# A nanobody against a DUF433 protein from Chloroflexota

The starting design is a nanobody of 119 residues, lying across helices and loops of a DUF433 domain-containing protein from Chloroflexota. All structures and binding effects described here are predicted by computer, not measured.

Target sequence: MLKQFKPSDLVVEVVNGEPYKYYPLGEHVVMAPGVCGGRPTFKYTRLEVEIVLVDLKAGYSIDDVIVDFQRSNLTKEAVQEAIDLAQEAFLTSSKSALPAAV

Starting nanobody, numbered sequentially rather than by an antibody scheme: EVQLVESGGGVVQPGGSLRLSCAASGSTLSVIVMAWYRQAPGKQRELVALILGSGKTLSADSVKGRFTISRVNAKDTVYLQMNSLRPEDTALYYCYMLKTKDGIEYAYWGQGTLVTVSS

A model of the two together, with the target as the first chain:
Amino acid sequence: MLKQFKPSDLVVEVVNGEPYKYYPLGEHVVMAPGVCGGRPTFKYTRLEVEIVLVDLKAGYSIDDVIVDFQRSNLTKEAVQEAIDLAQEAFLTSSKSALPAAV
Amino acid sequence: EVQLVESGGGVVQPGGSLRLSCAASGSTLSVIVMAWYRQAPGKQRELVALILGSGKTLSADSVKGRFTISRVNAKDTVYLQMNSLRPEDTALYYCYMLKTKDGIEYAYWGQGTLVTVSS
């Protein structure tokens, strides 16, 4: 299961003189209320992780994805974290797919 | 202020076609991505297709070969041509645009246009 955030987990930073509020999934990937409906985005961007994952799924390299989204300052580390989070979510949820062992 | 206006939704039989359009007003900001998302009742919103500022297009596997995203370069208008429609394509379709100016990102969402595929 993905982490269940509590309201107290909310991080507030000041970015360009404005509050930036988010729930961290990692160092680079966040869920920021008021940004894309709180869906996973890369920190300090409005770029949804889903868009990057679709680009990778189409067979493009991480370097290709970085070029595609360089204007969002997307880094290899951020893309790698998105992949790791997707892998972790899959492995965690797949544990509950097996029938209970007796 | 930039607003996105979707149109082209409706009721169609399986195998039919629809063309969705989305127009932005009042902005010349640089485009990072234009996209169509959809949300069926009780489901998570999902990416359907996207087009980058470079002109590169991608689509979800579930619509590949049936849906085509395109844009008019002189206008902030994006289209979704939907062919061979299936009941599972029934959803509220949202237009999305991510734009930038001077390193600042602006994300815009439309209100959605309903597509219903039923016999």
């Amino acid at each position: 299961m993905l982490k269940q955030f509590k309201p107290s987990d909310l991080v507030v930073e000041v970015v360009n003189g404005e509050p930036y509020k988010y729930y961290p999934l990692g160092e680079h990937v966040v869920m920021a209320p008021g940004v894309c409906g709180g869906r996973p985005t890369f920190k300090y961007t409005r770029l949804e992780v889903e868009i990057v994952l679709v680009d990778l799924k189409a067979g493009y390299s991480i370097d290709d994805v970085i070029v595609d989204f360089q204007r969002s300052n997307l880094t290899k580390e951020a893309v790698q974290e998105a992949i790791d989070l997707a892998q972790e979510a899959f492995l965690t949820s797949s544990k509950s797919a097996l029938p209970a062992a007796v | 202020e930039v607003q996105l206006v979707e149109s082209g939704g409706g009721v169609v039989q399986p195998g039919g076609s629809l063309r969705l359009s989305c127009a932005a007003s009042g902005s010349t900001l640089s485009v990072i991505v234009m996209a169509w998302y959809r949300q069926a009742p009780g489901k998570q919103r999902e990416l359907v297709a996207l087009i980058l500022g470079s002109g590169k297009t991608l689509s979800a596997d579930s619509v590949k070969g049936r849906f085509t995203i395109s844009r008019v370069n002189a206008k902030d208008t994006v289209y979704l041509q939907m062919n061979s429609l299936r009941p599972e394509d029934t959803a509220l379709y949202y237009c999305y645009m991510l734009k930038t100016k001077d390193g600042i990102e602006y994300a815009y969402w439309g209100q959605g246009t309903l597509v219903t595929v039923s016999s």

The binder's CDR3 rests on the target's T45–L47 loop and reaches R71 and S72, while CDR1 meets target F69 and R71. CDR2 covers target V54, D55, Y60, D68 and F69. The framework also takes part, with binder L47 against target E50, I51 and V54, and binder D61 paired with target K57.

Each mutant is made from the working design, the best so far, and compared with it. Mutated positions always belong to the binder.

## CDR3 and its neighbours

Q: What follows from K to R at position 56 with E to P at position 105?

A: The pair is predicted to destabilize the complex greatly, leaving no reliable pose. Binder K56 forms salt bridges with target D55 and D68, and binder E105 hydrogen-bonds to target S72 and the R46 backbone. Arginine keeps the charge in a different shape, while proline removes the acid and constrains the loop. Either could be responsible.

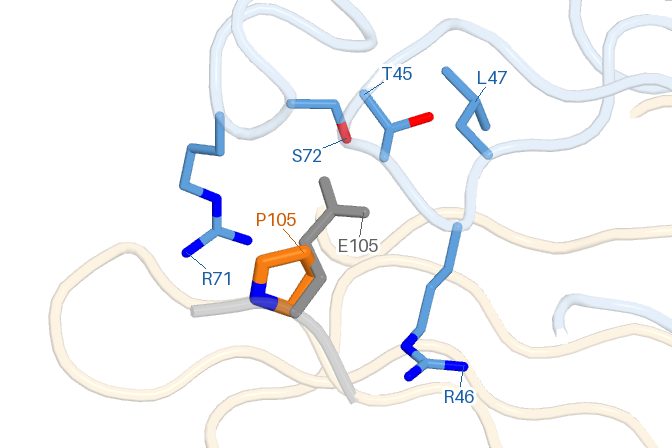
E to P at position 105 is laid onto the earlier pose near target T45, R46 and S72, with the old side chain gray, the new orange and the target blue. In every panel, a dashed line is a polar contact in that particular model; the text goes by what most predictions agree on, which may be fewer bonds.

Q: How about T to W at position 100 and A to Y at position 107?

A: A large destabilization is predicted, and the binder cannot be placed with confidence. The small CDR3 residues T100 and A107 lie against target R71 and R46, respectively. Aromatic rings can stack on arginine, but one or both may lack room here.

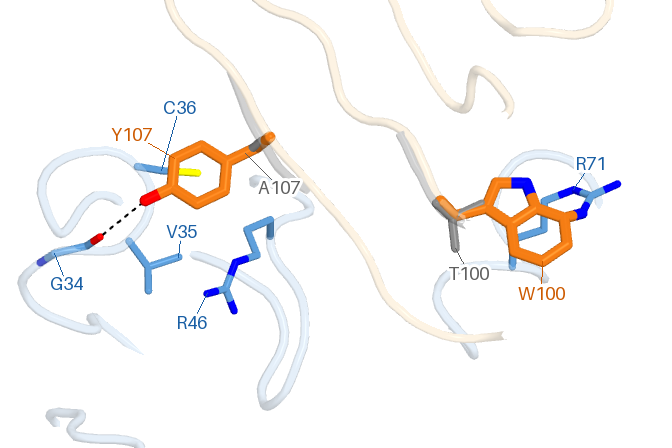
T to W at position 100 and A to Y at position 107 appear with target C36, R46 and R71.

Q: What does E to D at position 105 do?

A: Predicted stability is essentially unchanged, so E105 stays. The shorter acid keeps the hydrogen bonds to target S72 and the R46 backbone, still touches T45, and now also rests against R46. Either length apparently brings a carboxylate within reach.

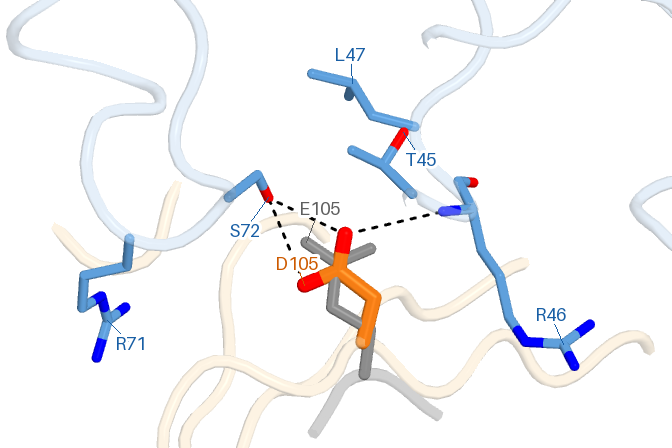
E to D at position 105 is shown beside target T45, R46 and S72.

Q: And S to V at position 30 with Y to P at position 96?

A: This mutant is predicted to destabilize the complex severely and has no dependable pose. Binder S30, in CDR1, only grazes target R71, whereas Y96 hydrogen-bonds to the target's R46 backbone. Proline cannot make that bond and may distort the strand entering CDR3, though the valine's share is unknown.

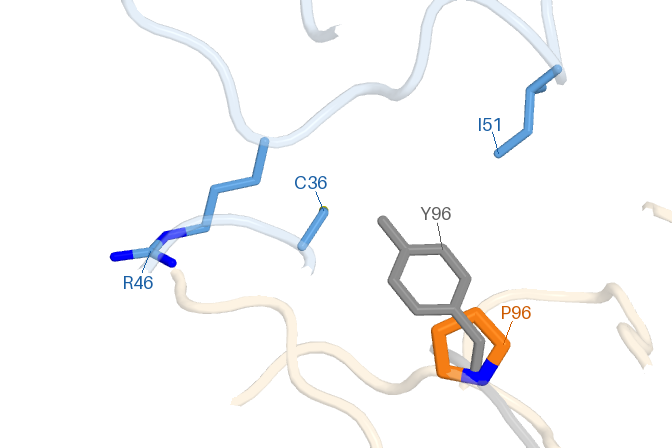
Y to P at position 96 is laid onto the earlier pose near target C36, R46 and I51.

Q: What comes of L to R at position 98 and E to L at position 105?

A: Together they are predicted to destabilize the complex sharply, with no clear binding arrangement. Binder L98 nestles against target R46 and L47, so arginine would put positive charge beside positive charge. Leucine at 105 gives up the acid's hydrogen bonds. Both are plausible costs.

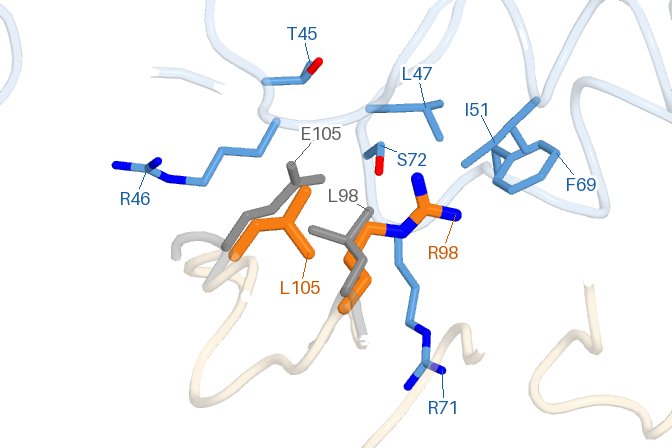
L to R at position 98 and E to L at position 105 are laid onto the earlier pose near target R46, L47 and S72.

## Across the three binding loops

Q: What is the effect of L to G at position 29?

A: The mutation is predicted neither to stabilize nor to destabilize the complex appreciably, and it is not kept. Neither side chain at this CDR1 position makes lasting contact with the target. Nearby binder I32 gains a contact with target R71, to no evident benefit.

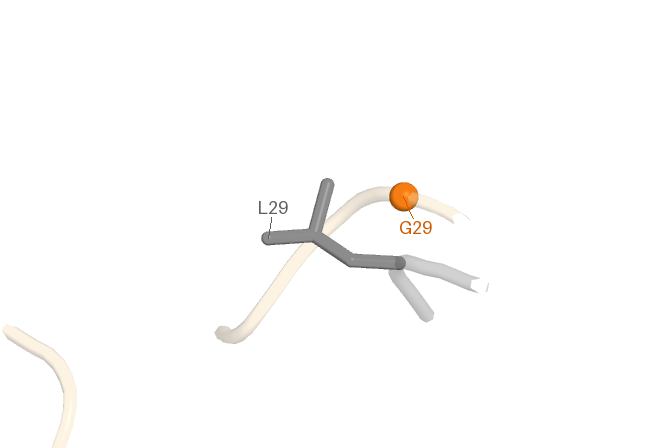
L to G at position 29 is shown with no target residue close enough to draw.

Q: How does L to I at position 58 fare with E to W at position 105?

A: The complex is predicted to be far less stable, and its geometry becomes uncertain. Binder L58, in CDR2, fits against target V54, D55 and Y60, and isoleucine's earlier branch could alter that fit. Tryptophan replaces the hydrogen-bonding acid with a large ring. The two effects cannot be separated.

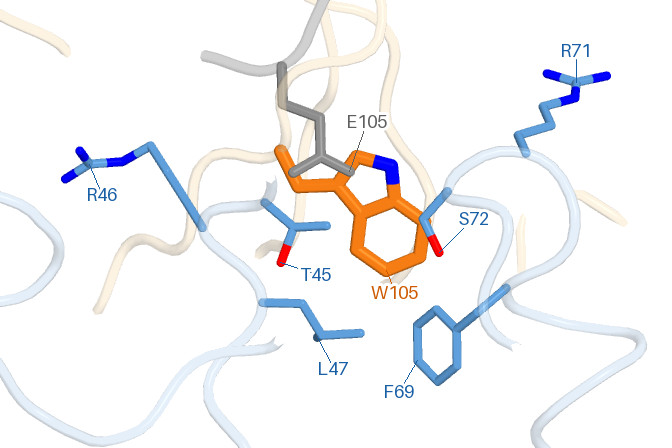
E to W at position 105 is drawn with target T45, R46, F69 and S72.

Q: What about L to V at position 98 and Y to R at position 106?

A: The prediction is a heavy destabilization, without a trustworthy pose. Valine may fall short of target R46 and L47, which binder L98 covers. Binder Y106 merely brushes R46, but an arginine there could repel it. Neither mutation is tested alone.

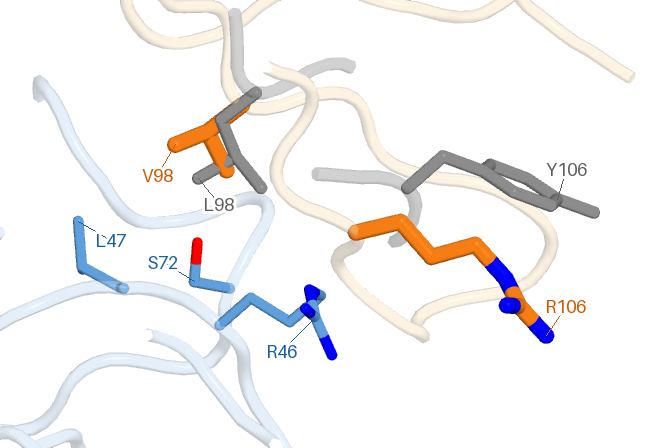
L to V at position 98 and Y to R at position 106 appear beside target R46, L47 and S72.

Q: What happens with E to T at position 105?

A: This single mutation is predicted to destabilize the complex greatly, and no convincing pose remains. Threonine can hydrogen-bond, but it is short, branched and neutral. Since aspartate is tolerated, the site by the target's R46 backbone and S72 seems to prefer a carboxylate.

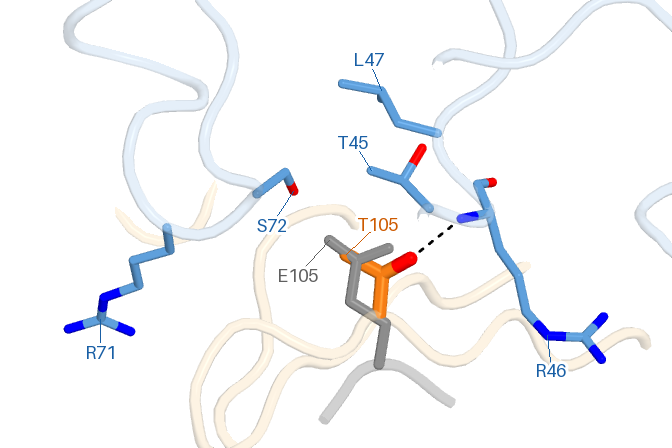
E to T at position 105 is shown with target T45, R46 and S72.

Q: Where does S to W at position 30 lead?

A: It is predicted to destabilize the complex. The ring lies against target R71, which serine hardly reaches, but binder V31 loses its backbone hydrogen bond to that arginine. Farther off, binder R45 loses its backbone bond to target R39, and binder L47 leaves target I51. The bulky ring may shift the whole binder.

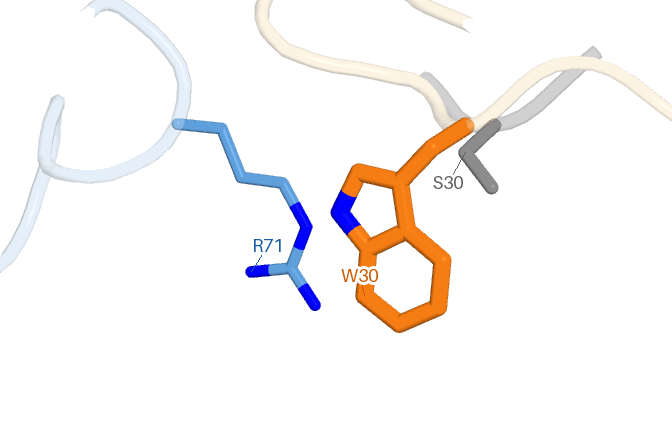
S to W at position 30 is drawn next to target R71.

Q: And K to G at position 56?

A: A major destabilization is predicted, with the binder's placement unresolved. Glycine has nothing to pair with target D55 and D68 or to lay against Y60. Those lost contacts are a likely cause, and a floppier CDR2 may add to it.

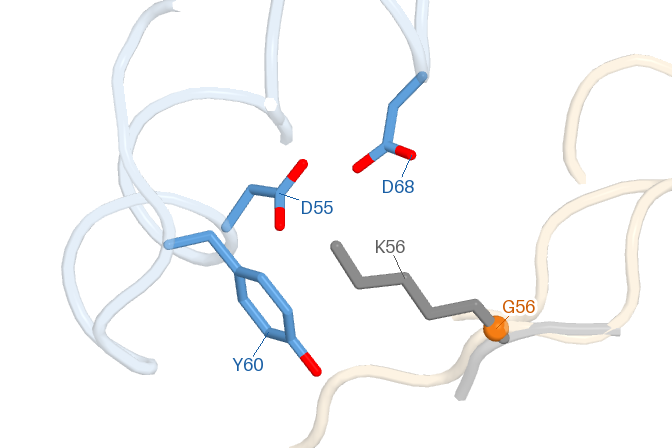
K to G at position 56 is laid onto the earlier pose near target D55, Y60 and D68.

## Around the target's R46 and R71

Q: What does A to D at position 107 bring?

A: It is predicted to stabilize the complex, and this mutant becomes the working design. Aspartate keeps alanine's contact with target R46 and adds a salt bridge. The charge pairing apparently outweighs the loss of framework hydrogen bonds, from binder Y37 to target E48 and from the backbones of binder R45 and L47 to target R39 and E50.

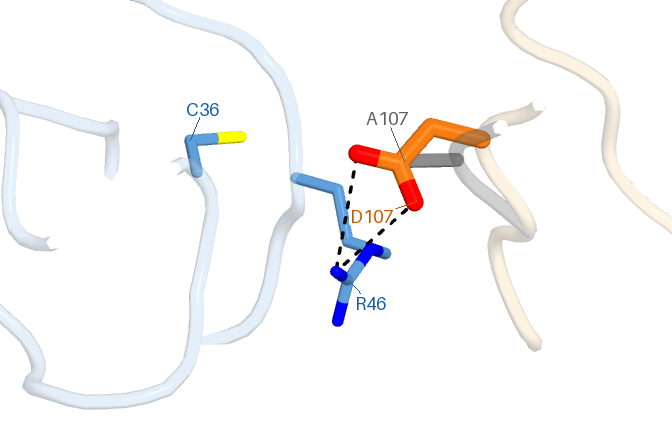
A to D at position 107 is shown with target C36 and R46.

Q: What results from G to P at position 53 with E to D at position 105?

A: Stabilization is predicted, and both mutations join the working design. Where glycine has no steady contact, proline meets target R71 and may also stiffen CDR2. Binder D105 keeps its contacts with target T45 and R46, including the backbone hydrogen bond, but lets go of S72. Its earlier neutral result points toward the proline, although neither is isolated in this background.

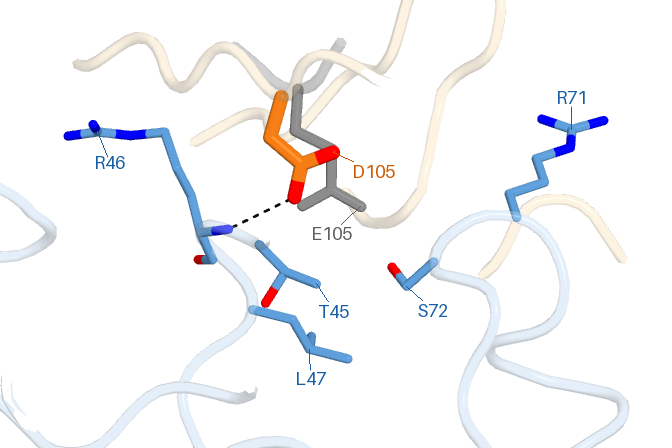
E to D at position 105 is drawn with target T45, R46, R71 and S72.

Q: How does S to L at position 30 compare?

A: Predicted stability holds about level, and serine stays. Leucine leans on target R71 without the losses seen with tryptophan. Neither larger side chain helps, which suggests that extra packing here is worth little.

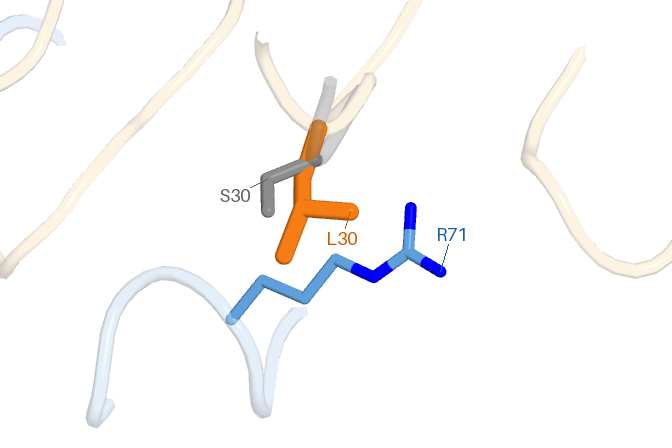
S to L at position 30 appears beside target R71.

## The target's helices and adjoining loop

Q: What do V to Y at position 33 and K to M at position 99 do?

A: They are predicted to stabilize the complex, and both are carried forward. In CDR1, valine scarcely reaches target I51, whereas tyrosine covers both I51 and target L47, plausibly burying more nonpolar surface. Position 99 has no stable target contact before or after. Methionine could still act through CDR3's shape or charge, so the credit belongs to the pair.

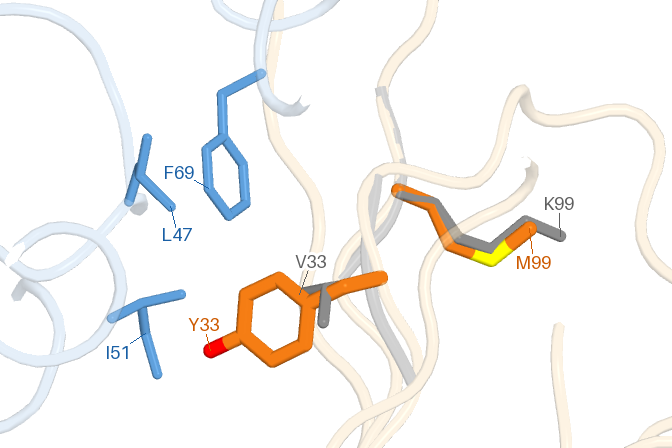
V to Y at position 33 and K to M at position 99 are shown with target L47, I51 and F69.

Q: What about K to Q at position 56?

A: Glutamine is predicted to destabilize the complex greatly. It still touches target Y60, but the salt bridges to D55 and D68 become hydrogen bonds, and binder L58 loses contact with Y60. Taken with the glycine result, this suggests that the acidic patch needs a positive charge, not just a polar partner.

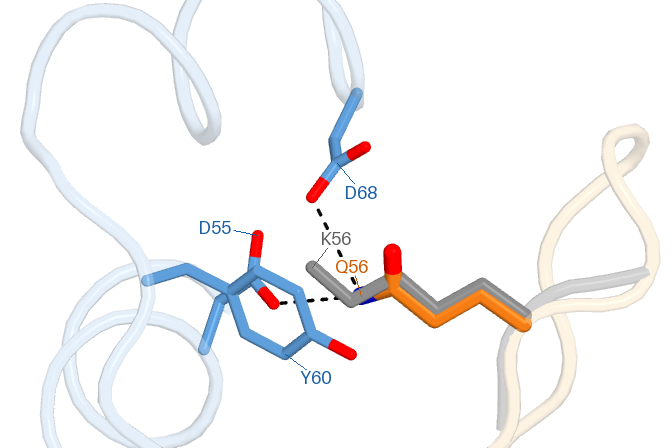
K to Q at position 56 is drawn among target D55, Y60 and D68.

Q: And D to Y at position 105?

A: The complex is predicted to be less stable, so aspartate stays. Tyrosine spreads over target Y44, T45, R46 and S72 and hydrogen-bonds to the S72 backbone, but the bond to the R46 backbone is gone. Broader contact apparently cannot replace a well-placed acid.

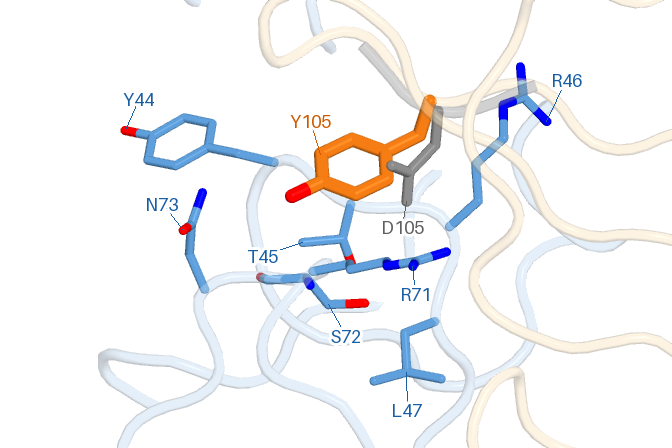
D to Y at position 105 is shown with target Y44, T45, R46 and S72.

## The interface as a whole

The best design carries V to Y at position 33, G to P at position 53, K to M at position 99, E to D at position 105 and A to D at position 107. It is predicted to form a far more stable complex than the start, with a confidently modelled interface.

Its sequence: EVQLVESGGGVVQPGGSLRLSCAASGSTLSVIYMAWYRQAPGKQRELVALILPSGKTLSADSVKGRFTISRVNAKDTVYLQMNSLRPEDTALYYCYMLMTKDGIDYDYWGQGTLVTVSS

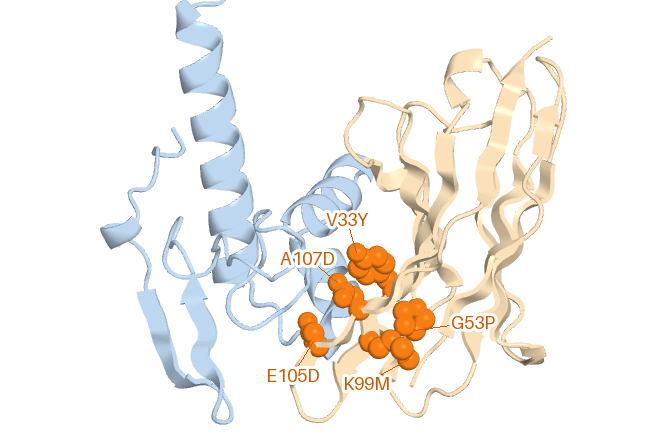
The whole final complex is shown with the target pale blue, the binder pale orange and the side chains that differ from the start as orange spheres.

The predictions favor matching this target's charges. Its R46 calls for acids in the binder: aspartate at 107 for the salt bridge, and aspartate or glutamate at 105 for the backbone hydrogen bond. Its D55 and D68 call for lysine at binder position 56. The favored design also pairs binder D61 with target K57 and binder R45 with target E48.

Between these charges, the favored surface is largely nonpolar. Binder Y33, L47, L50, L58 and L98 cover target L47, I51, V54 and Y60, while binder I32 and L52 meet target F69. Target R71 takes packing from binder P53 and hydrogen bonds from binder S30 and the V31 backbone. Y33 and P53 are supported only as members of pairs.

The predictions argue against neutral residues at binder positions 56 and 105 and against tryptophan at 30. Replacing L58, Y96 or L98, or placing large rings at 100 and 107, also looks risky, though that evidence comes only from double mutants.